A minibinder against a Bdellovibrionales sigma factor 70 region 4 protein

The starting design was a helical minibinder of 89 residues, modelled with its third helix lying across the target, an RNA polymerase sigma factor 70 region 4 type 2 domain-containing protein from Bdellovibrionales. All structures and binding effects were computed, not measured.

Target: MDDSIIRSCLLFFLVTLDDENRVYSCCESALSSARKAQHKKELPRLQPLVVEEATKVFYDSPRKTFGARRPLGLTSLPSEELRSDLKKLSQKVSKEQFVSFVWNEISRMPLSDIAEGLKVSEGTVEYRTQEVLKAWAQE

Starting binder: MIEEAREAIEYLKKYGSISEETKKLFEEMEIYAKNSSPEVQEIFDLIAFLYEVLDYLKKNNLPISKESIEELIEDFEELIELLEEEEES

Co-folded model of the target and the binder:
Amino acid sequence: MDDSIIRSCLLFFLVTLDDENRVYSCCESALSSARKAQHKKELPRLQPLVVEEATKVFYDSPRKTFGARRPLGLTSLPSEELRSDLKKLSQKVSKEQFVSFVWNEISRMPLSDIAEGLKVSEGTVEYRTQEVLKAWAQE
Amino acid sequence: MIEEAREAIEYLKKYGSISEETKKLFEEMEIYAKNSSPEVQEIFDLIAFLYEVLDYLKKNNLPISKESIEELIEDFEELIELLEEEEES
Repeated sequence: MDDSIIRSCLLFFLVTLDDENRVYSCCESALSSARKAQHKKELPRLQPLVVEEATKVFYDSPRKTFGARRPLGLTSLPSEELRSDLKKLSQKVSKEQFVSFVWNEISRMPLSDIAEGLKVSEGTVEYRTQEVLKAWAQE
Repeated sequence: MIEEAREAIEYLKKYGSISEETKKLFEEMEIYAKNSSPEVQEIFDLIAFLYEVLDYLKKNNLPISKESIEELIEDFEELIELLEEEEES
């Protein structure tokens, strides 16, 4: 298995989830579900299934009654400053825009795999990404 | 292969995580799996995939959840059940 896929999935949850305690188990669950789906559907690429399964996990995540506290310390992944900036950014754009941006710019998932996994066109993924980048530039 | 899977389960329960002992047993099972039925190969591939995810986390000093270890154990138990069914036929 390609370590880049694991890293992409991990980065997605590190940026999108408020509860760092869930990041690693969500990543394992999404990857496992994607691999099972790949066998069942006999699909050649795992990546669109990872996008699909991880995005479902994110959308199904329970909301917190209180806002997230400061991020927990992470060893080798995006800095706390970057994660804080991205959290603020997520509040200024739609969930769908933020999801596309994170897969495209943070996780560096190939555009075609993102589009296939989210069931939208590549143009839609690019549009959503550009809208997030515009919002980020205004800060 | 059944014996190795049972030993892997024991180490997973004992340590609550993956270990060098489980890695060694996994490598032994991989050799057997190549000559197994398609159904065994598929279950073993899913186990191998989960193991690689957990190994990645461990190598990067990231936490491995109890739930993920329990899932790995359950998958090994499913593998054992399948292997026992095939021996009966």

At one end of that helix, binder Asp45 and Leu46 met target Arg35 and His39. In the middle, binder Phe49 and Val53 covered target Leu31. Farther along, binder Leu57 and the following loop rested on target Tyr24, while helix 4 made polar contacts with target Glu28, Ser32 and Lys36. Each step changed the best binder so far, called the parent.

Step 1. Asp45→Glu + Pro63→Lys sent predicted binding sharply downward. Asp45 had formed a salt bridge with target Arg35 and a hydrogen bond with His39, while Pro63 had leaned on target Tyr24. The variant could not be placed reliably. A longer acid may have overshot its partners, or the loop may have needed proline's stiffness.

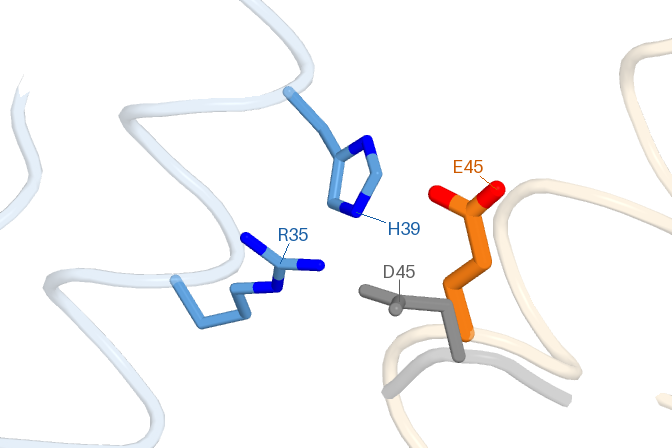
Asp45→Glu beside target Arg35 and His39, with the old side chain gray, the new one orange and target residues blue. The close-ups each come from a single predicted structure, whose polar contacts are dashed; the description keeps to bonds found in a majority of the models.

Step 2. With Phe49→Met + Glu71→Lys, the interface was predicted to bind far worse, and no dependable pose emerged. Methionine replaced a ring that had touched target Met1, Leu31, Arg35 and Leu46. Lysine reversed the charge paired with target Lys36, possibly turning attraction into repulsion.

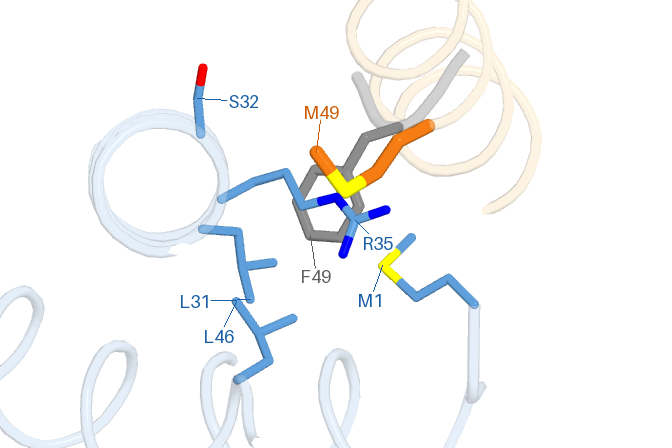
Phe49→Met, overlaid on the parent's pose, near target Leu31, Arg35 and Leu46.

Step 3. Glu42→Lys + Glu52→Asn badly underperformed the parent in the predictions. Glu42 had lain against target His39, and Glu52 had hydrogen-bonded to the backbone of target Met1. Asparagine may have been too short to reach, but the variant's placement was too uncertain to tell.

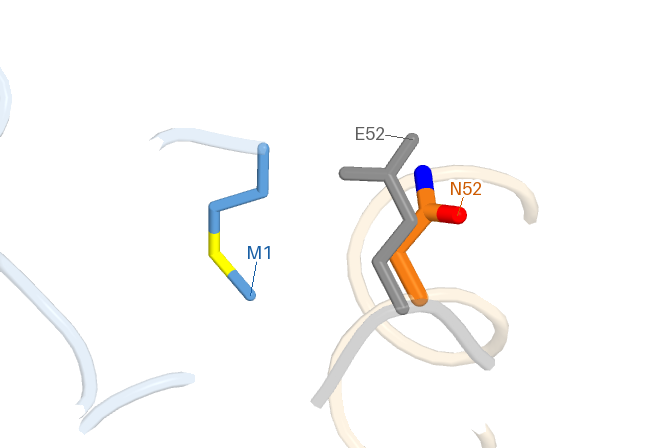
Glu52→Asn beside target Met1.

Step 4. Phe49→Leu + Leu62→Phe lowered predicted binding steeply and left no trustworthy pose. Leucine offered less surface to the patch around target Leu31, and phenylalanine brought more bulk to the loop beside target Tyr24. Either could have spoiled the fit.

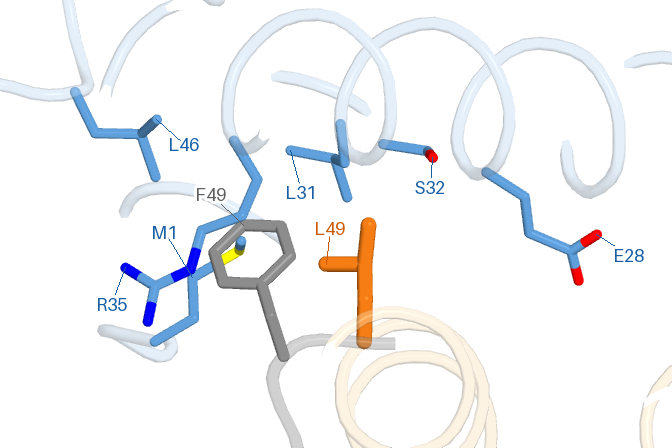
Phe49→Leu among target Met1, Leu31, Arg35 and Leu46.

Step 5. The Glu42→Gly + Pro63→Val + Ile64→Ala variant was expected to bind far worse. The original residues had touched target His39, Tyr24 and, marginally, Glu28, respectively; the new contacts could not be assigned. Putting glycine in a helix and taking proline from a loop may have loosened the binder.

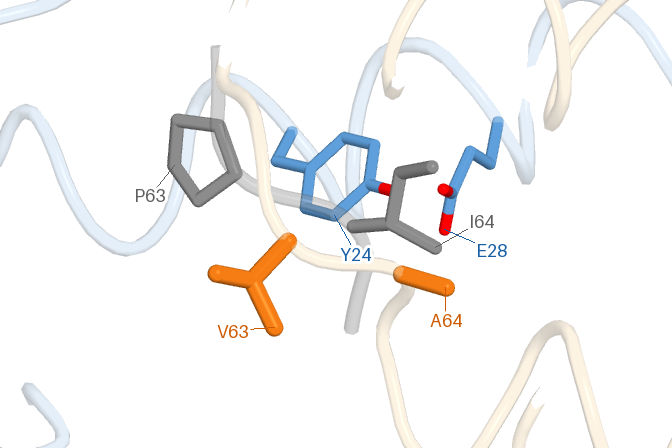
Pro63→Val + Ile64→Ala near target Tyr24 and Glu28.

Step 6. Phe26→Val + Leu62→Lys outperformed the parent in predicted binding, and both changes were carried forward. Position 26, in helix 2, had no lasting target contact either way. Lys62 still lay against target Tyr24, as lysine's long hydrocarbon stem allows, and binder Leu57 now reached target Leu10. That extra packing may have helped, though neither change was tested alone.

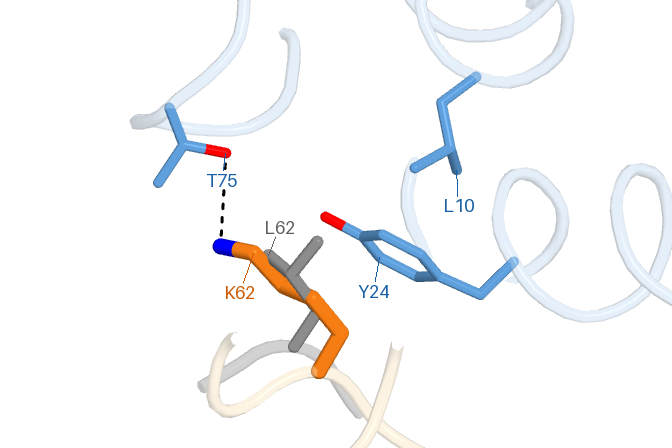
Leu62→Lys with target Leu10, Tyr24 and Thr75.

Step 7. Asp45→Gln + Lys62→Glu drove predicted binding far down, with no credible placement. Glutamine removed the charge that had paired with target Arg35, and glutamate put an acid where lysine had lain on target Tyr24. As in step 1, the short aspartate may have been missed.

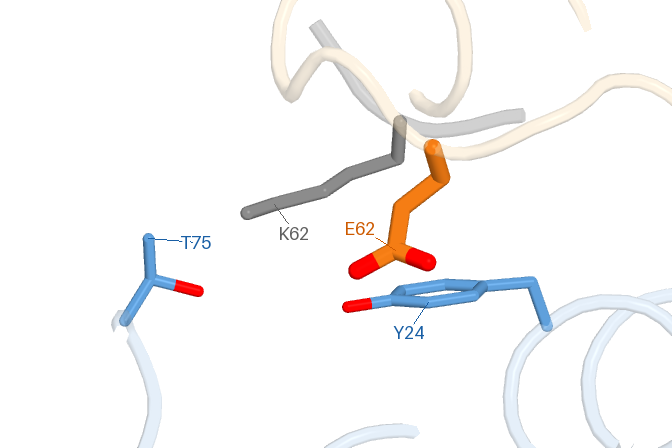
Lys62→Glu, overlaid on the parent's pose, near target Tyr24 and Thr75.

Step 8. With Tyr32→Glu + Leu46→Ile + Ser68→Gly, the interface was predicted to bind better, and this became the parent. Binder position 32 made no steady contact. Ile46 kept target Lys36 and His39 but gave up Arg35, and Gly68 lost the hydrogen bond to target Glu28. Meanwhile, binder Asp75 gained a salt bridge to target Lys36, which perhaps outweighed those losses.

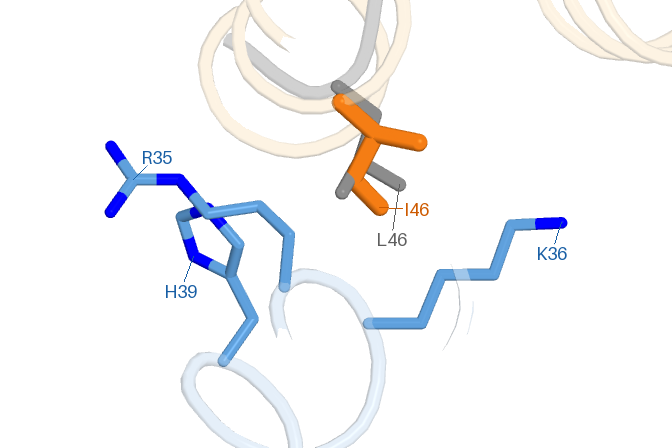
Leu46→Ile beside target Arg35, Lys36 and His39.

Step 9. Glu42→Lys + Tyr51→Phe + Leu57→Met roughly matched the parent in predicted binding and was not kept. Lys42 still touched target His39 despite the reversed charge, and position 51 stayed off the interface. Met57 held target Tyr24 while trading Leu10 and Glu28 for Cys27, apparently an even exchange.

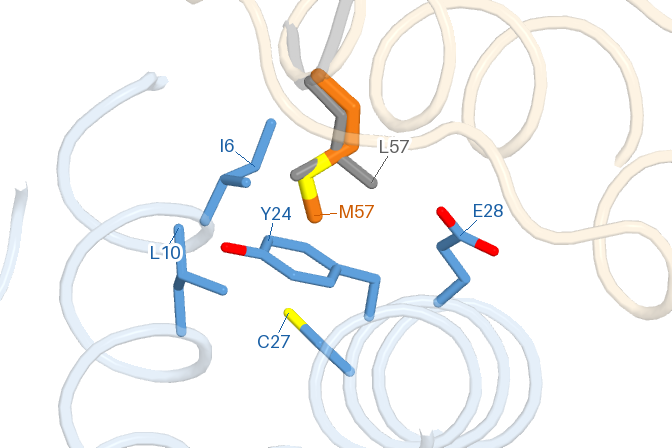
Leu57→Met among target Leu10, Tyr24, Cys27 and Glu28.

Step 10. Ser19→Thr + Gln41→Lys + Leu57→Met moved predicted binding in no clear direction, so the parent stayed. Positions 19 and 41 did not engage the target, and Met57 again found target Tyr24 and Cys27. A backbone hydrogen bond between binder Ser65 and target Glu28 disappeared without evident net cost.

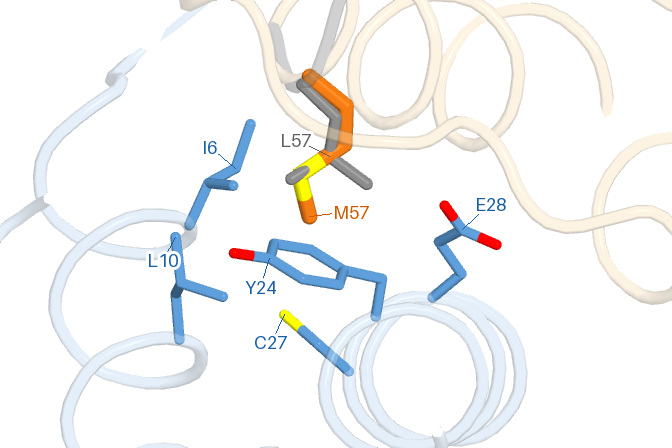
Leu57→Met with target Ile6, Leu10, Tyr24, Cys27 and Glu28.

Step 11. The Glu42→Asp + Gly68→Ser variant was predicted to bind about the same and was set aside. Asp42 added a hydrogen bond to target His39, and Ser68 restored the one to target Glu28. Such bonds may earn little when water can satisfy the same groups.

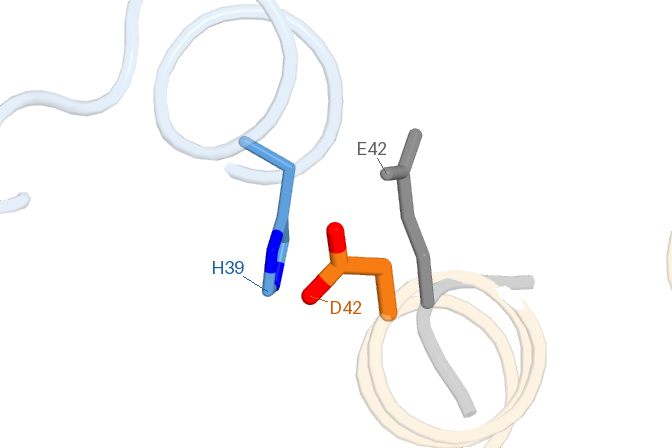
Glu42→Asp beside target His39.

Step 12. Ile46→Phe + Tyr56→His fell far short of the parent in predicted binding. Phe46 added target Arg35 to its contacts, His56 kept target Asp3 and Ile6, and binder Val53 shifted from target Ile6 to Met1. The helix may have seated differently, but these contacts hardly explained so large a loss.

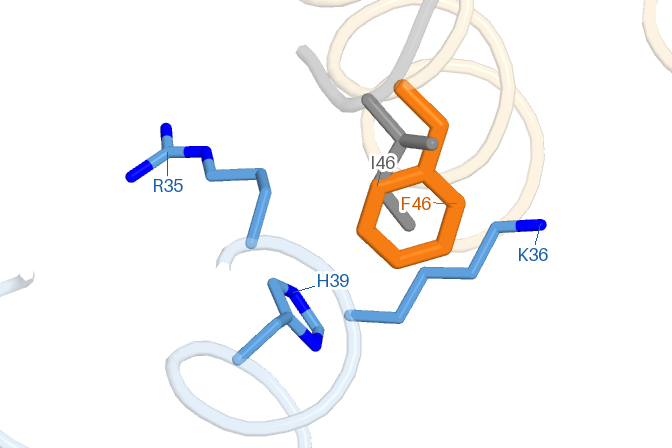
Ile46→Phe against target Arg35, Lys36 and His39.

Step 13. Asn35→Ser + Glu42→Lys + Leu57→Met left predicted binding about level and the parent in place. Binder position 35 lay off the interface, Lys42 and Met57 behaved as in step 9, and binder Ser65 again lost its backbone bond to target Glu28. With Lys42 tolerated twice, Glu52→Asn looked the likelier culprit in step 3.

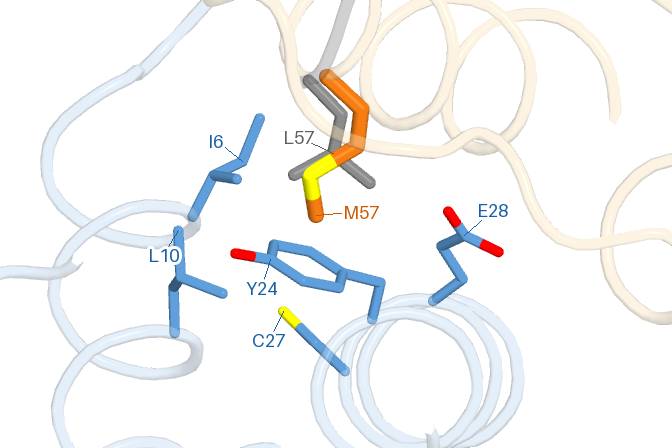
Leu57→Met near target Leu10, Tyr24, Cys27 and Glu28.

Step 14. With Leu50→Gln + Glu71→Gln, the interface was predicted to bind worse. Position 50 only grazed target Glu28 and Ser32 in either form. Gln71 lost both the hydrogen bond to target Ser32 and the salt bridge to Lys36, a plausible cause, though a polar residue at 50 could also have unsettled the binder.

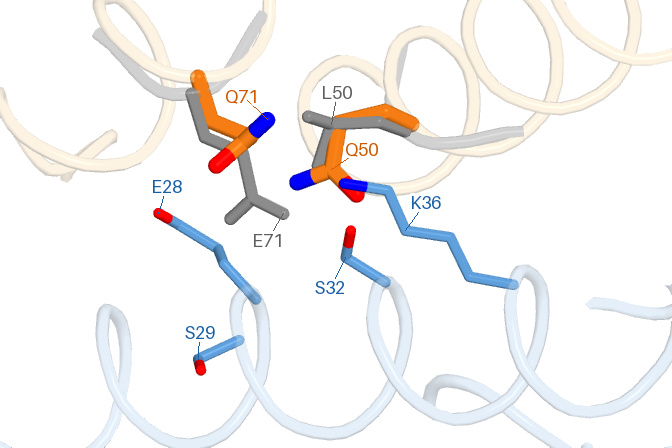
Leu50→Gln + Glu71→Gln near target Glu28, Ser32 and Lys36.

Step 15. Glu42→Asp + Lys62→Ser + Ser65→Met trailed the parent by a wide predicted margin, and its pose was unresolved. Ser65 had touched target Ser25 and hydrogen-bonded to Glu28, and methionine has no hydroxyl to offer. Serine at 62 was probably too small to cover target Tyr24. Since Asp42 had been tolerated before, suspicion fell on the loop.

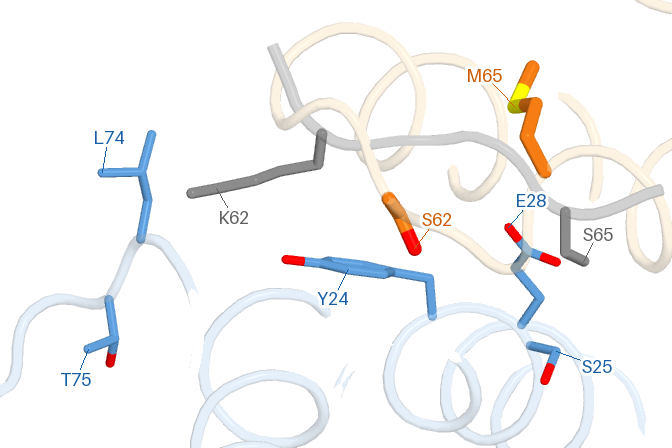
Lys62→Ser + Ser65→Met, overlaid on the parent's pose, near target Tyr24, Ser25 and Glu28.

Step 16. Glu52→Gln + Lys62→Met moved predicted binding upward, and both changes were kept. Gln52 left target Met1 to hydrogen-bond with Asp3 and rest on Ile6. Where lysine had touched only target Tyr24, Met62 also reached Leu10, Leu74 and Leu77. A flexible, uncharged chain plausibly suited that hydrophobic cluster, although either change could have supplied the gain.

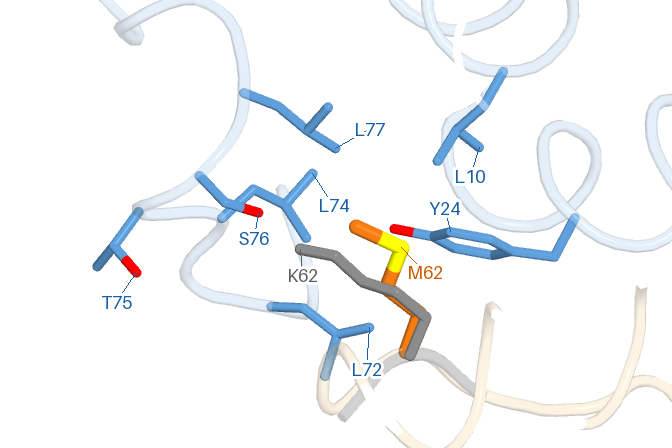
Lys62→Met among target Leu10, Tyr24, Leu74 and Leu77.

Step 17. The Glu42→Leu + Met62→Ile variant was expected to bind far worse and found no convincing position. Isoleucine, shorter and branched, may not have reached the target leucines as methionine had. The effect of a hydrophobic residue beside target His39 could not be separated out.

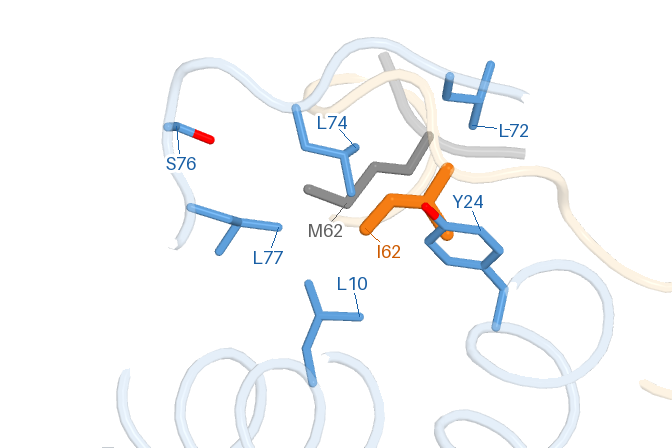
Met62→Ile, overlaid on the parent's pose, near target Leu10, Tyr24, Leu74 and Leu77.

Step 18. Phe49→Arg + Ser65→Ala greatly underperformed the parent in the predictions, again without a reliable pose. Arginine replaced the ring on target Leu31 and Leu46 with a charge likely to repel target Arg35. Alanine removed the hydroxyl that had bonded to target Glu28.

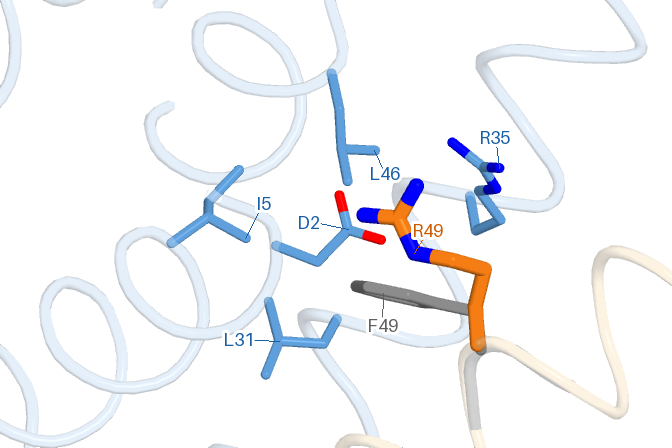
Phe49→Arg, overlaid on the parent's pose, near target Leu31, Arg35 and Leu46.

Step 19. Gln52→Met + Ile64→Leu pushed predicted binding sharply downward. Met52 touched target Met1 and Ile6 but lost the hydrogen bond to Asp3, while position 64 still only brushed target Glu28. The lost bond or an altered loop may have mattered, though the contacts left the size of the drop unexplained.

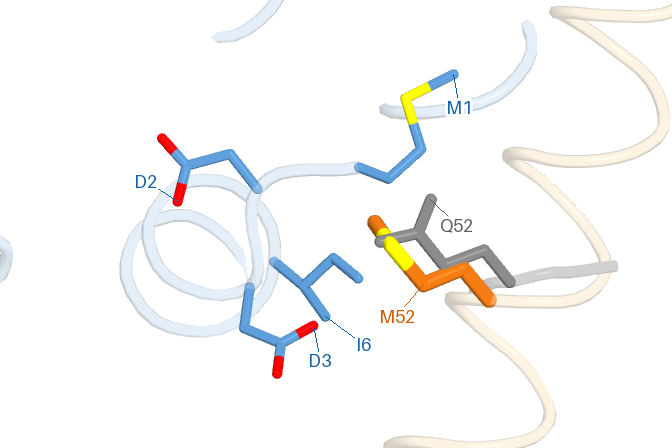
Gln52→Met with target Met1, Asp3 and Ile6.

The best design came from step 16 and was predicted to bind far better than the start. It carried Phe26→Val + Tyr32→Glu + Leu46→Ile + Glu52→Gln + Leu62→Met + Ser68→Gly.

Final binder: MIEEAREAIEYLKKYGSISEETKKLVEEMEIEAKNSSPEVQEIFDIIAFLYQVLDYLKKNNMPISKEGIEELIEDFEELIELLEEEEES

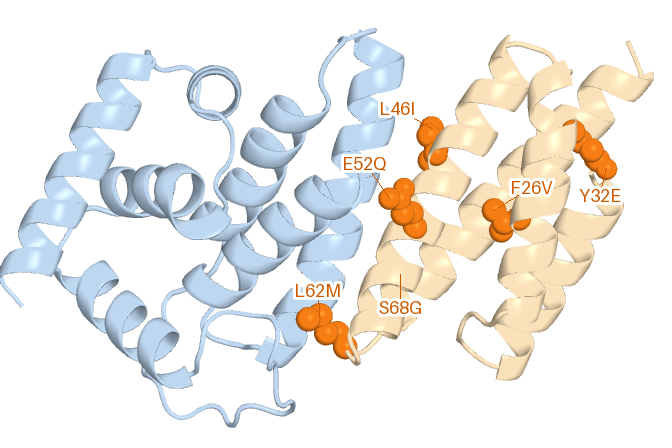
The final complex, with the target pale blue, the binder pale orange and side chains that differ from the start as orange spheres.

Because changes always came in groups, each position's preference remained an inference. Along binder helix 3, the predictions favored a short acid at 45 for target Arg35 and His39, an aliphatic residue at 46, and phenylalanine at 49 over target Leu31 and Leu46. Binder Gln52 and Tyr56 suited target Asp3 and Ile6. In the loop, they favored a long, unbranched chain at 62, preferably methionine, for target Tyr24 and its neighboring leucines, and serine at 65 for target Glu28. On helix 4, acids at 71 and 75 answered target Lys36.

The binder tolerated Glu, Asp or Lys at 42, Leu or Met at 57, and Gly or Ser at 68. The predictions argued against replacing Asp45 or Phe49, putting a ring at 46, neutralizing or reversing Glu71, and giving up the side-chain hydrogen bonds of Gln52 and Ser65.